Student: How does an antibody grip a surface crowded with carboxylates, when burying them costs them their water? The target is a putative pterin-4-alpha-carbinolamine dehydratase from Flavobacteriaceae.

Target sequence: MTLLTQDAIEKKLLRFPDWEYYENAIHVEFEFDNFKDCFSAMSRIAFECEAQNHHPNWTNVYNILTISLSTHSANGVTEKDFKLAEAIETIVEVQE

Starting Fv: VH: DVQLQESGPSLVKPSQTLSLTCSVTGDFVANRYWSWIRKFPGNRLEYMGYVSLSGKAVYNPSLKSRISITRDTSKNQYYLDLNSVTTEDTATYYCANFSGRYWGQGTLVTVSA VL: DIVLTQSPATLSVTPGNSVSLSCRASQSVGRKLHWYQQKSHESPRLLIKYASTRRSGIPSRFRGRGRGTRFRLSINSVETEDFGMYFCQQRYTKPRTFGGGTKLEIK

Backbone model:
Amino acid sequence: MTLLTQDAIEKKLLRFPDWEYYENAIHVEFEFDNFKDCFSAMSRIAFECEAQNHHPNWTNVYNILTISLSTHSANGVTEKDFKLAEAIETIVEVQE
Amino acid sequence: DVQLQESGPSLVKPSQTLSLTCSVTGDFVANRYWSWIRKFPGNRLEYMGYVSLSGKAVYNPSLKSRISITRDTSKNQYYLDLNSVTTEDTATYYCANFSGRYWGQGTLVTVSA
Amino acid sequence: DIVLTQSPATLSVTPGNSVSLSCRASQSVGRKLHWYQQKSHESPRLLIKYASTRRSGIPSRFRGRGRGTRFRLSINSVETEDFGMYFCQQRYTKPRTFGGGTKLEIK
């Protein structure tokens, strides 16, 4: 489990254009058409989090889902965060 | 529903700073990511950048030495400052939320002596 | 930057006929390709998300398809309200970029 440098994080984020690095985490906002779609996506994401044993700090307000990923045991961002971010993007893309 | 409206000068002289305001109603600026996009004569669109929930901005590299996107959550507004403008910065400027679901009506800014 | 090339630049059509608009990316963007419509004196309107998903409220006559580098937007039985500009946008890598647009006009 290797803590990524800021340069490495920014390079990876080129493939995640809606995500950004700040406050020692990578962050994204998703907007769905309605609450049902947002919650459905969250449910699918939750199963993936369990499969990877890696969990986000996230907030949902109606149709907006905000997600922050970091690796607490490494005190920063690691490859696990990007692995989960990729799965999250796939889940949102497929549902949409 | 969320509504956005651009405001600011329609004419700016070369070498000056272009400053625009986006006023938001129907949601809080603090709750979303917000963008600026511009459309040049000839229908070319350019994504200029956005400001995130933390108030930090991300810019198109082509503009990063000249652009600033900021917000004022107490006024429910966010802003575009573009420094050292030239006639090539003449465009219609749009504010939009990050997902592209909501757009302002656009404001034409002409840069000329 | 990822360059998006739209063709044709202008497409003239009689209402009731169907059209297909092309967007080609300089490198793969997966399915992170979105379509906007912009009518005269209006703001861009998001039509299609993720290559093929219509935004809620968009008529079923609009259909998107493609992945990777080749994308198309089809409009079946064009209506008079459909005339205007159409832009593709990629969200695969920073910065987000737009195609040069296709003007859909009455024949």

Tutor: Lost water needs replacing with suitable partners, and the site also offers exposed backbone and nonpolar patches. All structures and binding effects here are model predictions, not experimental findings. Numbering runs sequentially along each chain; residues marked VH or VL are the antibody's, and the rest are the target's.

Student: Does VH Arg32→Ile damage binding? The arginine forms a salt bridge with Glu31 and rests against Ile64.

Tutor: It does; predicted binding suffers, and no reliable pose emerges. Isoleucine could suit Ile64, but probably cannot make up for the lost charge pair.

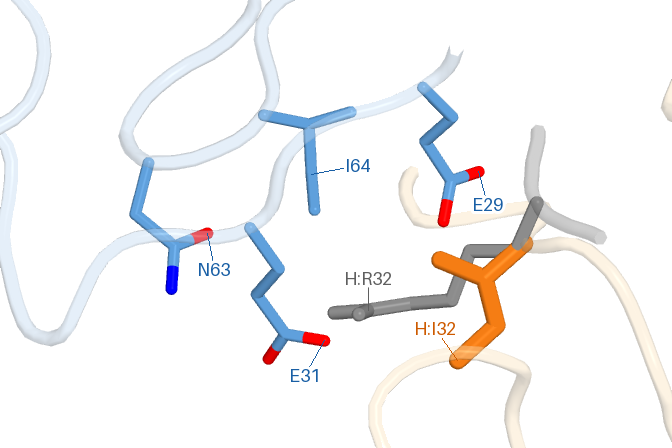
VH Arg32→Ile overlaid on the earlier pose near Glu31 and Ile64, with the old side chain gray, the new orange and target residues blue. These views use one predicted model apiece and draw its polar contacts as dashes; the discussion ignores those that don't recur across predictions.

Student: What does VL Tyr92→Ala do to the complex? The tyrosine only grazes Leu14 through Pro17.

Tutor: Nothing notable to its predicted strength, so the baseline stays. Alanine still brushes that stretch, and although a couple of contacts elsewhere lapse, the ring seems to contribute little here.

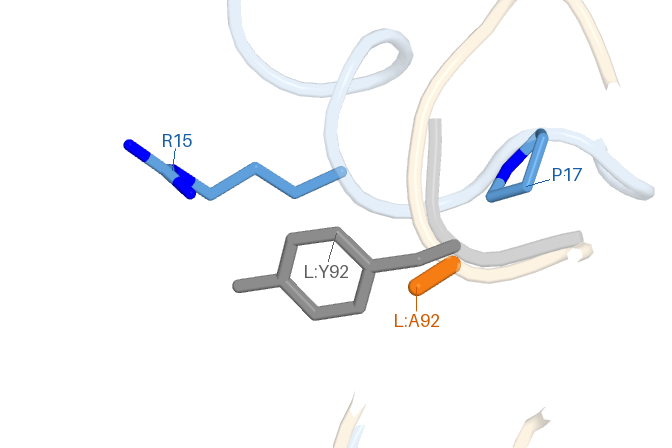
VL Tyr92→Ala beside Arg15 and Pro17.

Student: With VL Arg31→Leu + VL Tyr92→Lys, should we expect improvement? VL Arg31 lies against Glu93, and the tyrosine makes those same glancing contacts.

Tutor: No, expect a decline, with the docking uncertain. Removing a positive charge near Glu93 or adding one near Arg15 could be responsible.

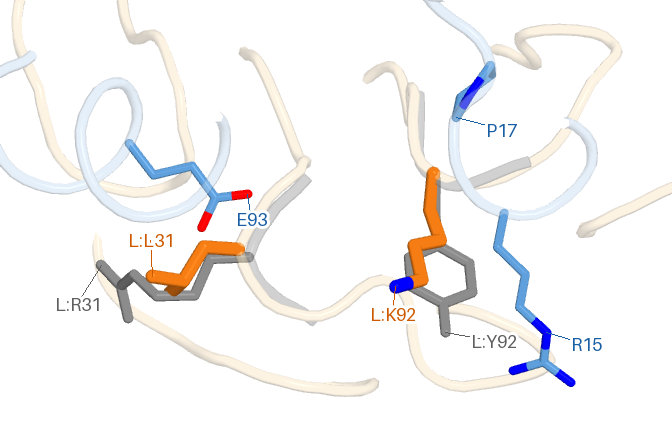
VL Arg31→Leu + VL Tyr92→Lys with Arg15, Pro17 and Glu93.

Student: Assess whether VL Tyr50→Trp + VL Lys94→Arg hurts. The tyrosine covers Val92, Glu93 and Glu96; the lysine touches Pro17 and hydrogen-bonds to Trp19's backbone.

Tutor: It doesn't; predicted binding improves, making this the baseline. Tryptophan covers Val92 and Glu93. Arginine keeps the lysine's contacts and adds backbone hydrogen bonds with Leu14 and Pro17, while VL Lys32 gains a salt bridge to Glu93. A broader ring and extra hydrogen-bond donors may both help.

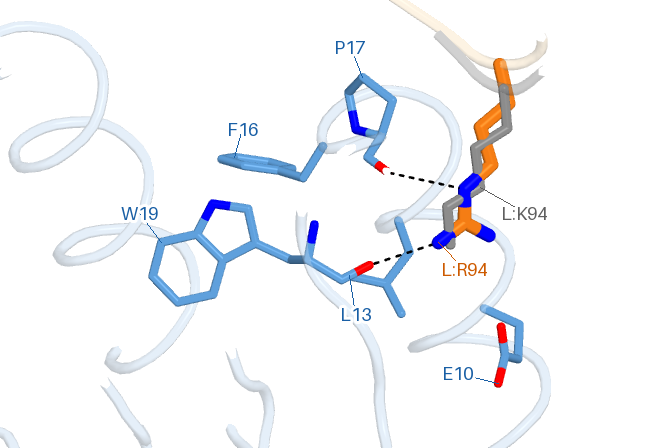
VL Lys94→Arg near Leu13, Pro17 and Trp19.

Student: What does VH Arg32→Ile do on this baseline, where the arginine still pairs with Glu31?

Tutor: It greatly weakens the modelled complex, leaving no dependable pose. The VL gains apparently cannot replace that salt bridge.

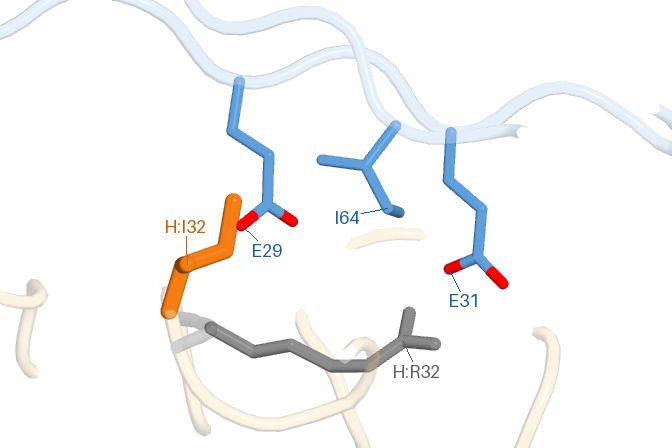
VH Arg32→Ile overlaid on the earlier pose near Glu29, Glu31 and Ile64.

Student: Would VH Arg32→His + VL Arg91→Met improve things? These arginines pair with Glu31 and Asp18, respectively.

Tutor: No, expect a steep decline and no settled pose. Histidine is shorter and mostly neutral, and methionine is uncharged, so both salt bridges are probably forfeited.

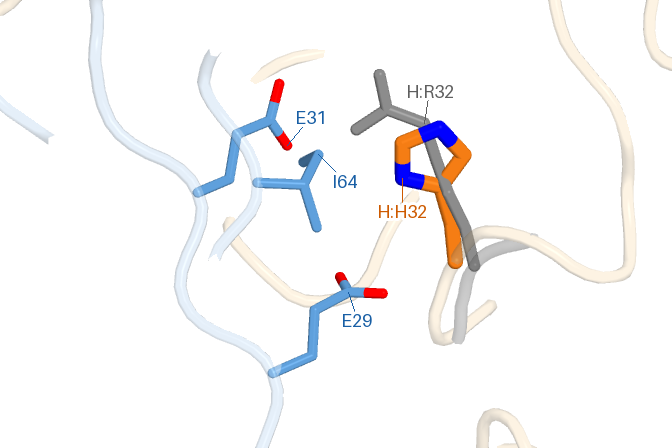
VH Arg32→His overlaid on the earlier pose near Glu29, Glu31 and Ile64.

Student: Is VL Ser56→Thr + VL Arg94→Ile damaging? The serine touches Asp33 and bonds to it through its own backbone; the arginine bonds to the backbone of Leu14, Pro17 and Trp19.

Tutor: It is; predicted binding suffers badly, with no credible docking. Isoleucine's side chain cannot donate hydrogen bonds, a plausible cause, though threonine may share the blame.

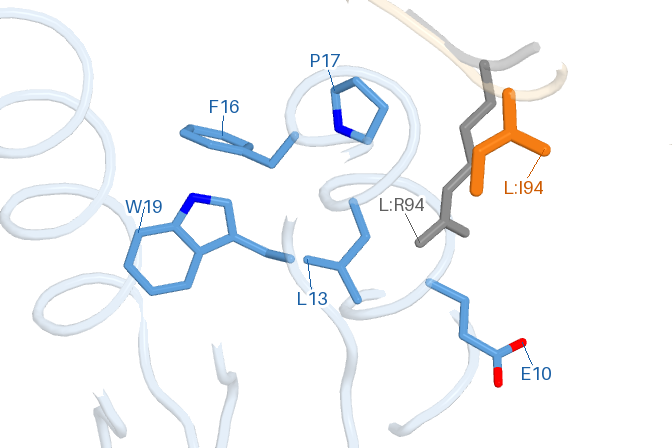
VL Arg94→Ile near Leu13, Pro17 and Trp19.

Student: How does VH Ser54→Leu affect the complex? The serine hydrogen-bonds to Glu20 and sits against Tyr22.

Tutor: It is predicted to weaken it, and the pose becomes uncertain. Leucine likely puts nonpolar bulk where a small hydroxyl suits the carboxylate.

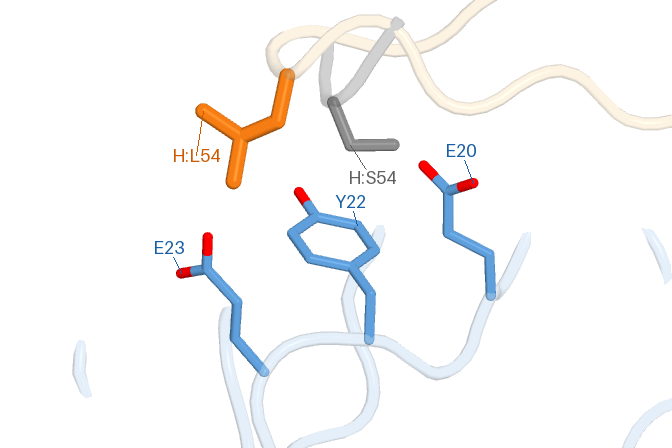
VH Ser54→Leu near Glu20, Tyr22 and Glu23.

Student: Should we expect a gain from VH Arg32→Ser, replacing that partner of Glu31 with a hydroxyl?

Tutor: No, expect a large loss, without a trustworthy pose. Alongside isoleucine, this suggests the position needs arginine's reach and charge; polarity alone seems insufficient.

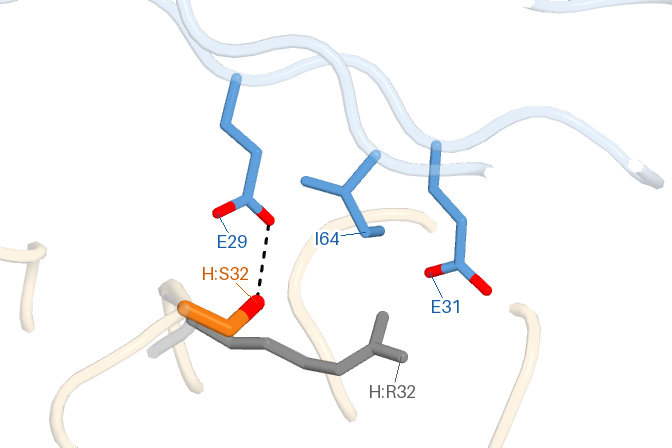
VH Arg32→Ser near Glu29, Glu31 and Ile64.

Student: Does VL Arg91→Ser + VL Tyr92→Asp harm binding? The arginine pairs with Asp18, and the tyrosine now leans on Arg15 and hydrogen-bonds to it.

Tutor: It does, severely, in the prediction, and no clear pose forms. Aspartate might suit Arg15, but trading a positive charge for a negative one near Asp18 probably costs more.

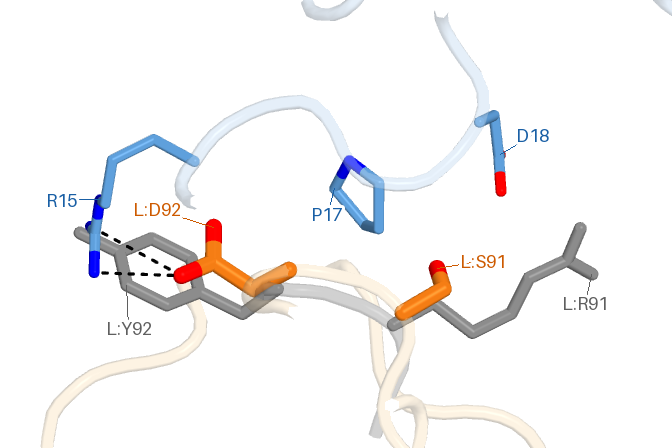
VL Arg91→Ser + VL Tyr92→Asp with Arg15, Pro17 and Asp18.

Student: What does VH Phe98→Lys do? The ring rests on Asp18.

Tutor: It strengthens the modelled complex and becomes the baseline. Lysine still lies along Asp18 and adds a hydrogen bond to its backbone. A flexible, positive donor likely suits this acidic spot better than a ring, even without a salt bridge.

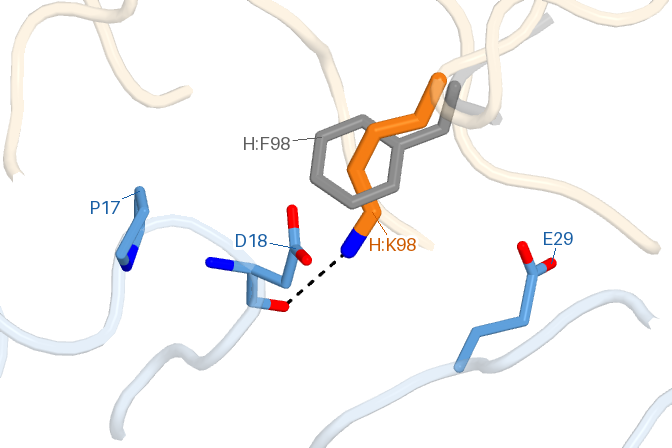
VH Phe98→Lys near Pro17, Asp18 and Glu29.

Student: Would VH Tyr50→Trp + VH Asn97→Tyr + VL Trp50→Lys help? The old residues bond to Pro17's backbone, bond to Glu31, and cover Val92 and Glu93, respectively.

Tutor: No, expect a sharp decline. The new rings merely press against Asp18 and Glu31. Lysine bonds to Val92's backbone and pairs with Glu96, but VL Lys32 and VL Arg91 lose their salt bridges to Glu93 and Asp18. The polar losses probably outweigh the gains.

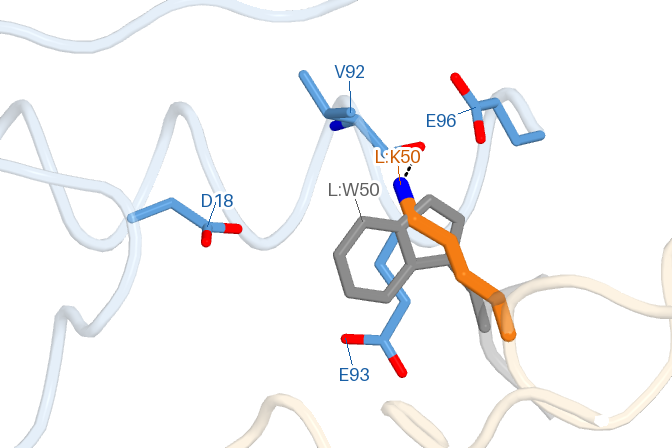
VL Trp50→Lys near Val92, Glu93 and Glu96.

Student: Assess whether VH Arg101→Trp does damage. The arginine pairs with Glu31 and Asp33 and bonds to Phe32's backbone.

Tutor: It does; computed binding suffers. Tryptophan touches all three but keeps none of those bonds, suggesting that filling the space is not enough.

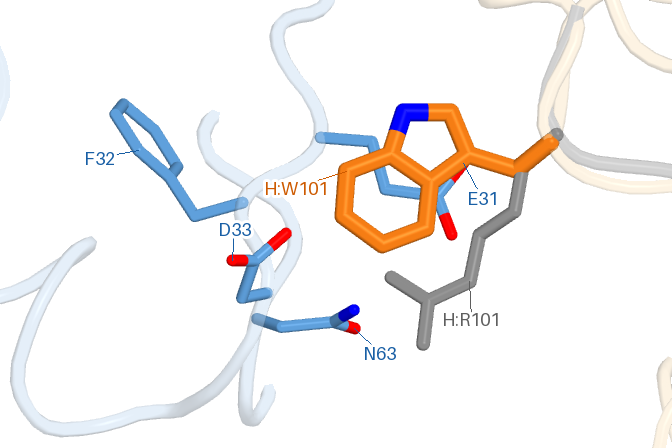
VH Arg101→Trp near Glu31, Phe32 and Asp33.

Student: What about the complex's strength with VH Ser52→Arg + VH Lys56→Ile? The serine hydrogen-bonds to Glu20; the lysine has no lasting contact.

Tutor: It falls in the prediction. Arginine gains a salt bridge to Glu20, isoleucine finds no steady partner, and VH Arg101 loses packing against Glu31. These contacts don't clearly explain the decline.

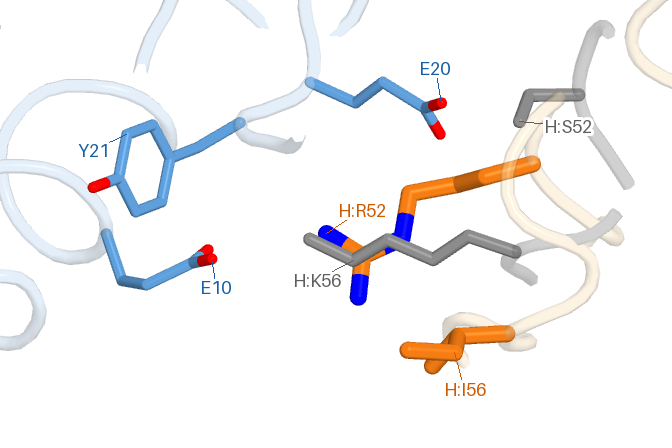
VH Ser52→Arg + VH Lys56→Ile near Glu10, Glu20 and Tyr21.

Student: Should VH Ser99→Phe + VL Ser56→Glu improve the binder? The serines hydrogen-bond to Glu31 and Asp33, respectively.

Tutor: No, expect no meaningful change, so the baseline stays. Phenylalanine trades its position's bond for packing on Asp18 and Phe30. Glutamate keeps the backbone bond to Asp33 and adds one to Asn34, but brings like charges together. Gains and costs may cancel.

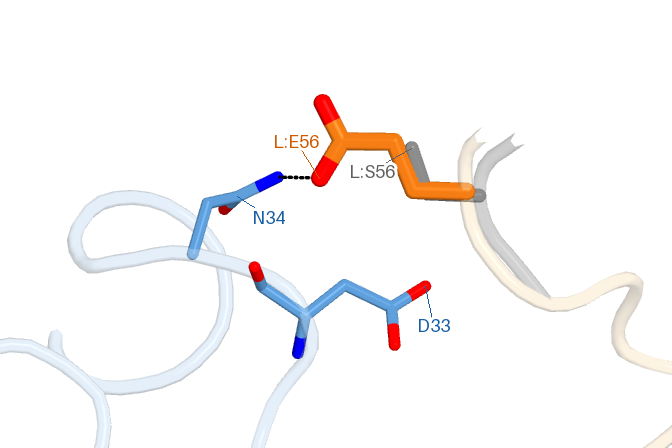
VL Ser56→Glu beside Asp33 and Asn34.

Student: Does VH Tyr33→Thr hurt? The tyrosine bonds to Glu20 and lies against it and Glu29.

Tutor: It doesn't; predicted binding improves, and this becomes the baseline. Threonine bonds to Glu29 through both backbone and side chain. VH Lys98 now reaches Glu29's backbone and VL Arg96 reaches Pro17, so the smaller residue may allow a closer fit.

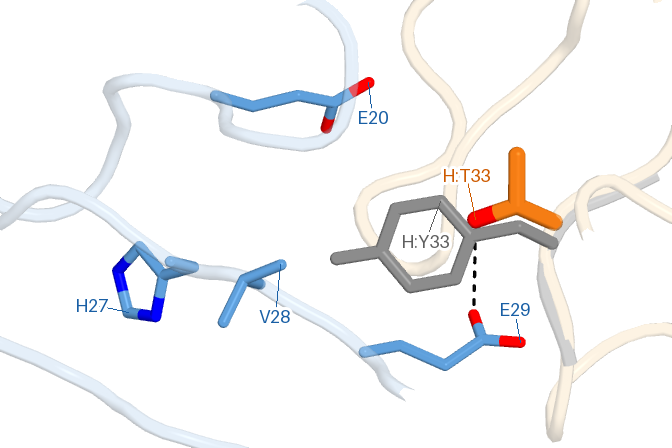
VH Tyr33→Thr near Glu20 and Glu29.

Student: What does VH Arg101→Asp do, given the arginine's salt bridges to Glu31 and Asp33?

Tutor: It greatly weakens the modelled complex. Aspartate sits close to both carboxylates, and repulsion would explain a steeper fall than with neutral tryptophan.

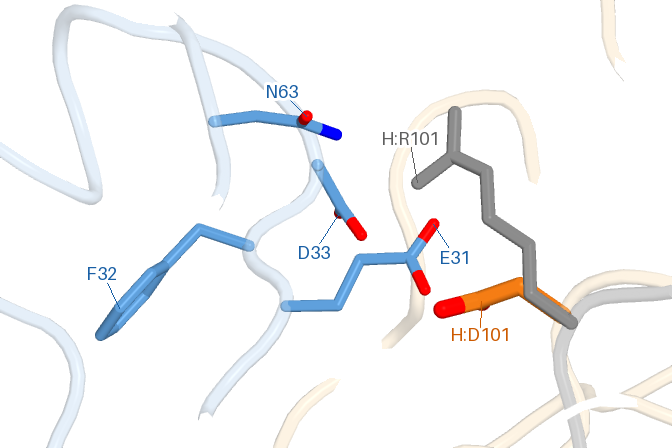
VH Arg101→Asp near Glu31, Phe32 and Asp33.

Student: Should we expect improvement from VH Ala57→Ser + VL Thr53→Asn + VL Arg96→Ile? Alanine has no steady contact, threonine skims Glu93, and arginine pairs with Asp18 while touching Pro17 and bonding to its backbone.

Tutor: Yes, improvement is expected, and all three are kept. Asparagine bonds to Glu93's backbone and touches Gln95, isoleucine retains only the Pro17 packing, and serine finds no partner. VL Arg91 still pairs with Asp18, perhaps making the lost bridge affordable. No single mutation can be credited.

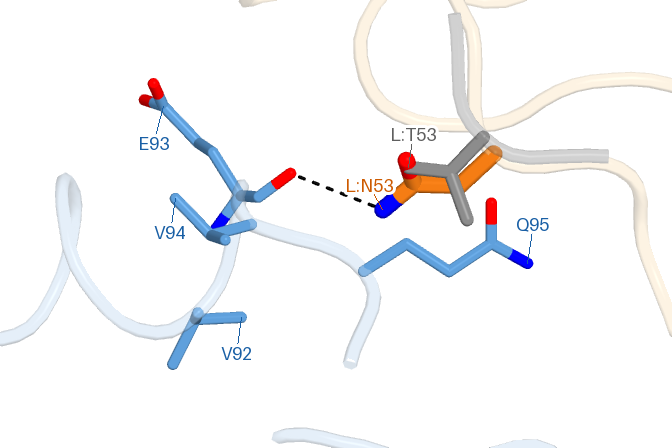
VL Thr53→Asn near Glu93 and Gln95.

Student: Which design comes out best?

Tutor: That one, predicted to bind far better than the start, with a confidently modelled interface. It carries VH Tyr33→Thr + VH Ala57→Ser + VH Phe98→Lys + VL Tyr50→Trp + VL Thr53→Asn + VL Lys94→Arg + VL Arg96→Ile.

Final sequence: VH: DVQLQESGPSLVKPSQTLSLTCSVTGDFVANRTWSWIRKFPGNRLEYMGYVSLSGKSVYNPSLKSRISITRDTSKNQYYLDLNSVTTEDTATYYCANKSGRYWGQGTLVTVSA VL: DIVLTQSPATLSVTPGNSVSLSCRASQSVGRKLHWYQQKSHESPRLLIKWASNRRSGIPSRFRGRGRGTRFRLSINSVETEDFGMYFCQQRYTRPITFGGGTKLEIK

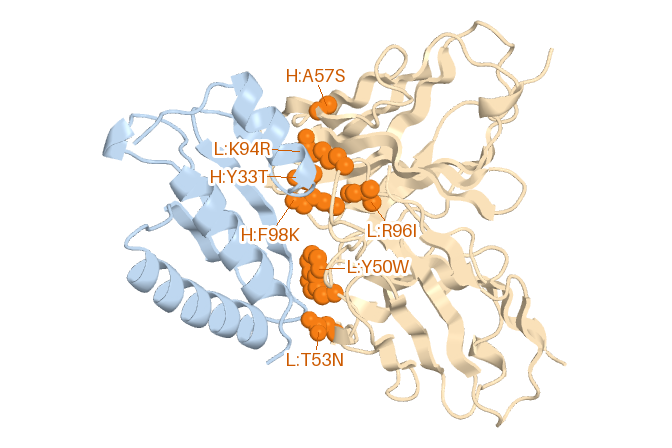
The final complex, target pale blue and binder pale orange, with changed side chains as orange spheres.

Student: So what does this target want?

Tutor: The predictions favor well-placed positive side chains, most clearly arginines at VH 32 and VH 101 against Glu31, and lysine at VH 98 beside Asp18. They favor small hydroxyl residues at VH 33 and VH 54, near Glu29 and Tyr22. Combined mutations give weaker support to VL Arg91 at Asp18, VL Arg94 and VL Asn53 on exposed backbone, and VL Trp50 over Val92.

They disfavor stripping the charges around Glu31, placing an acid at VH 101, or replacing hydrogen-bonding residues at VH 54 and VH 101 with nonpolar bulk. Nor is a new salt bridge enough by itself: both variants that add one at a mutated position are predicted to bind worse.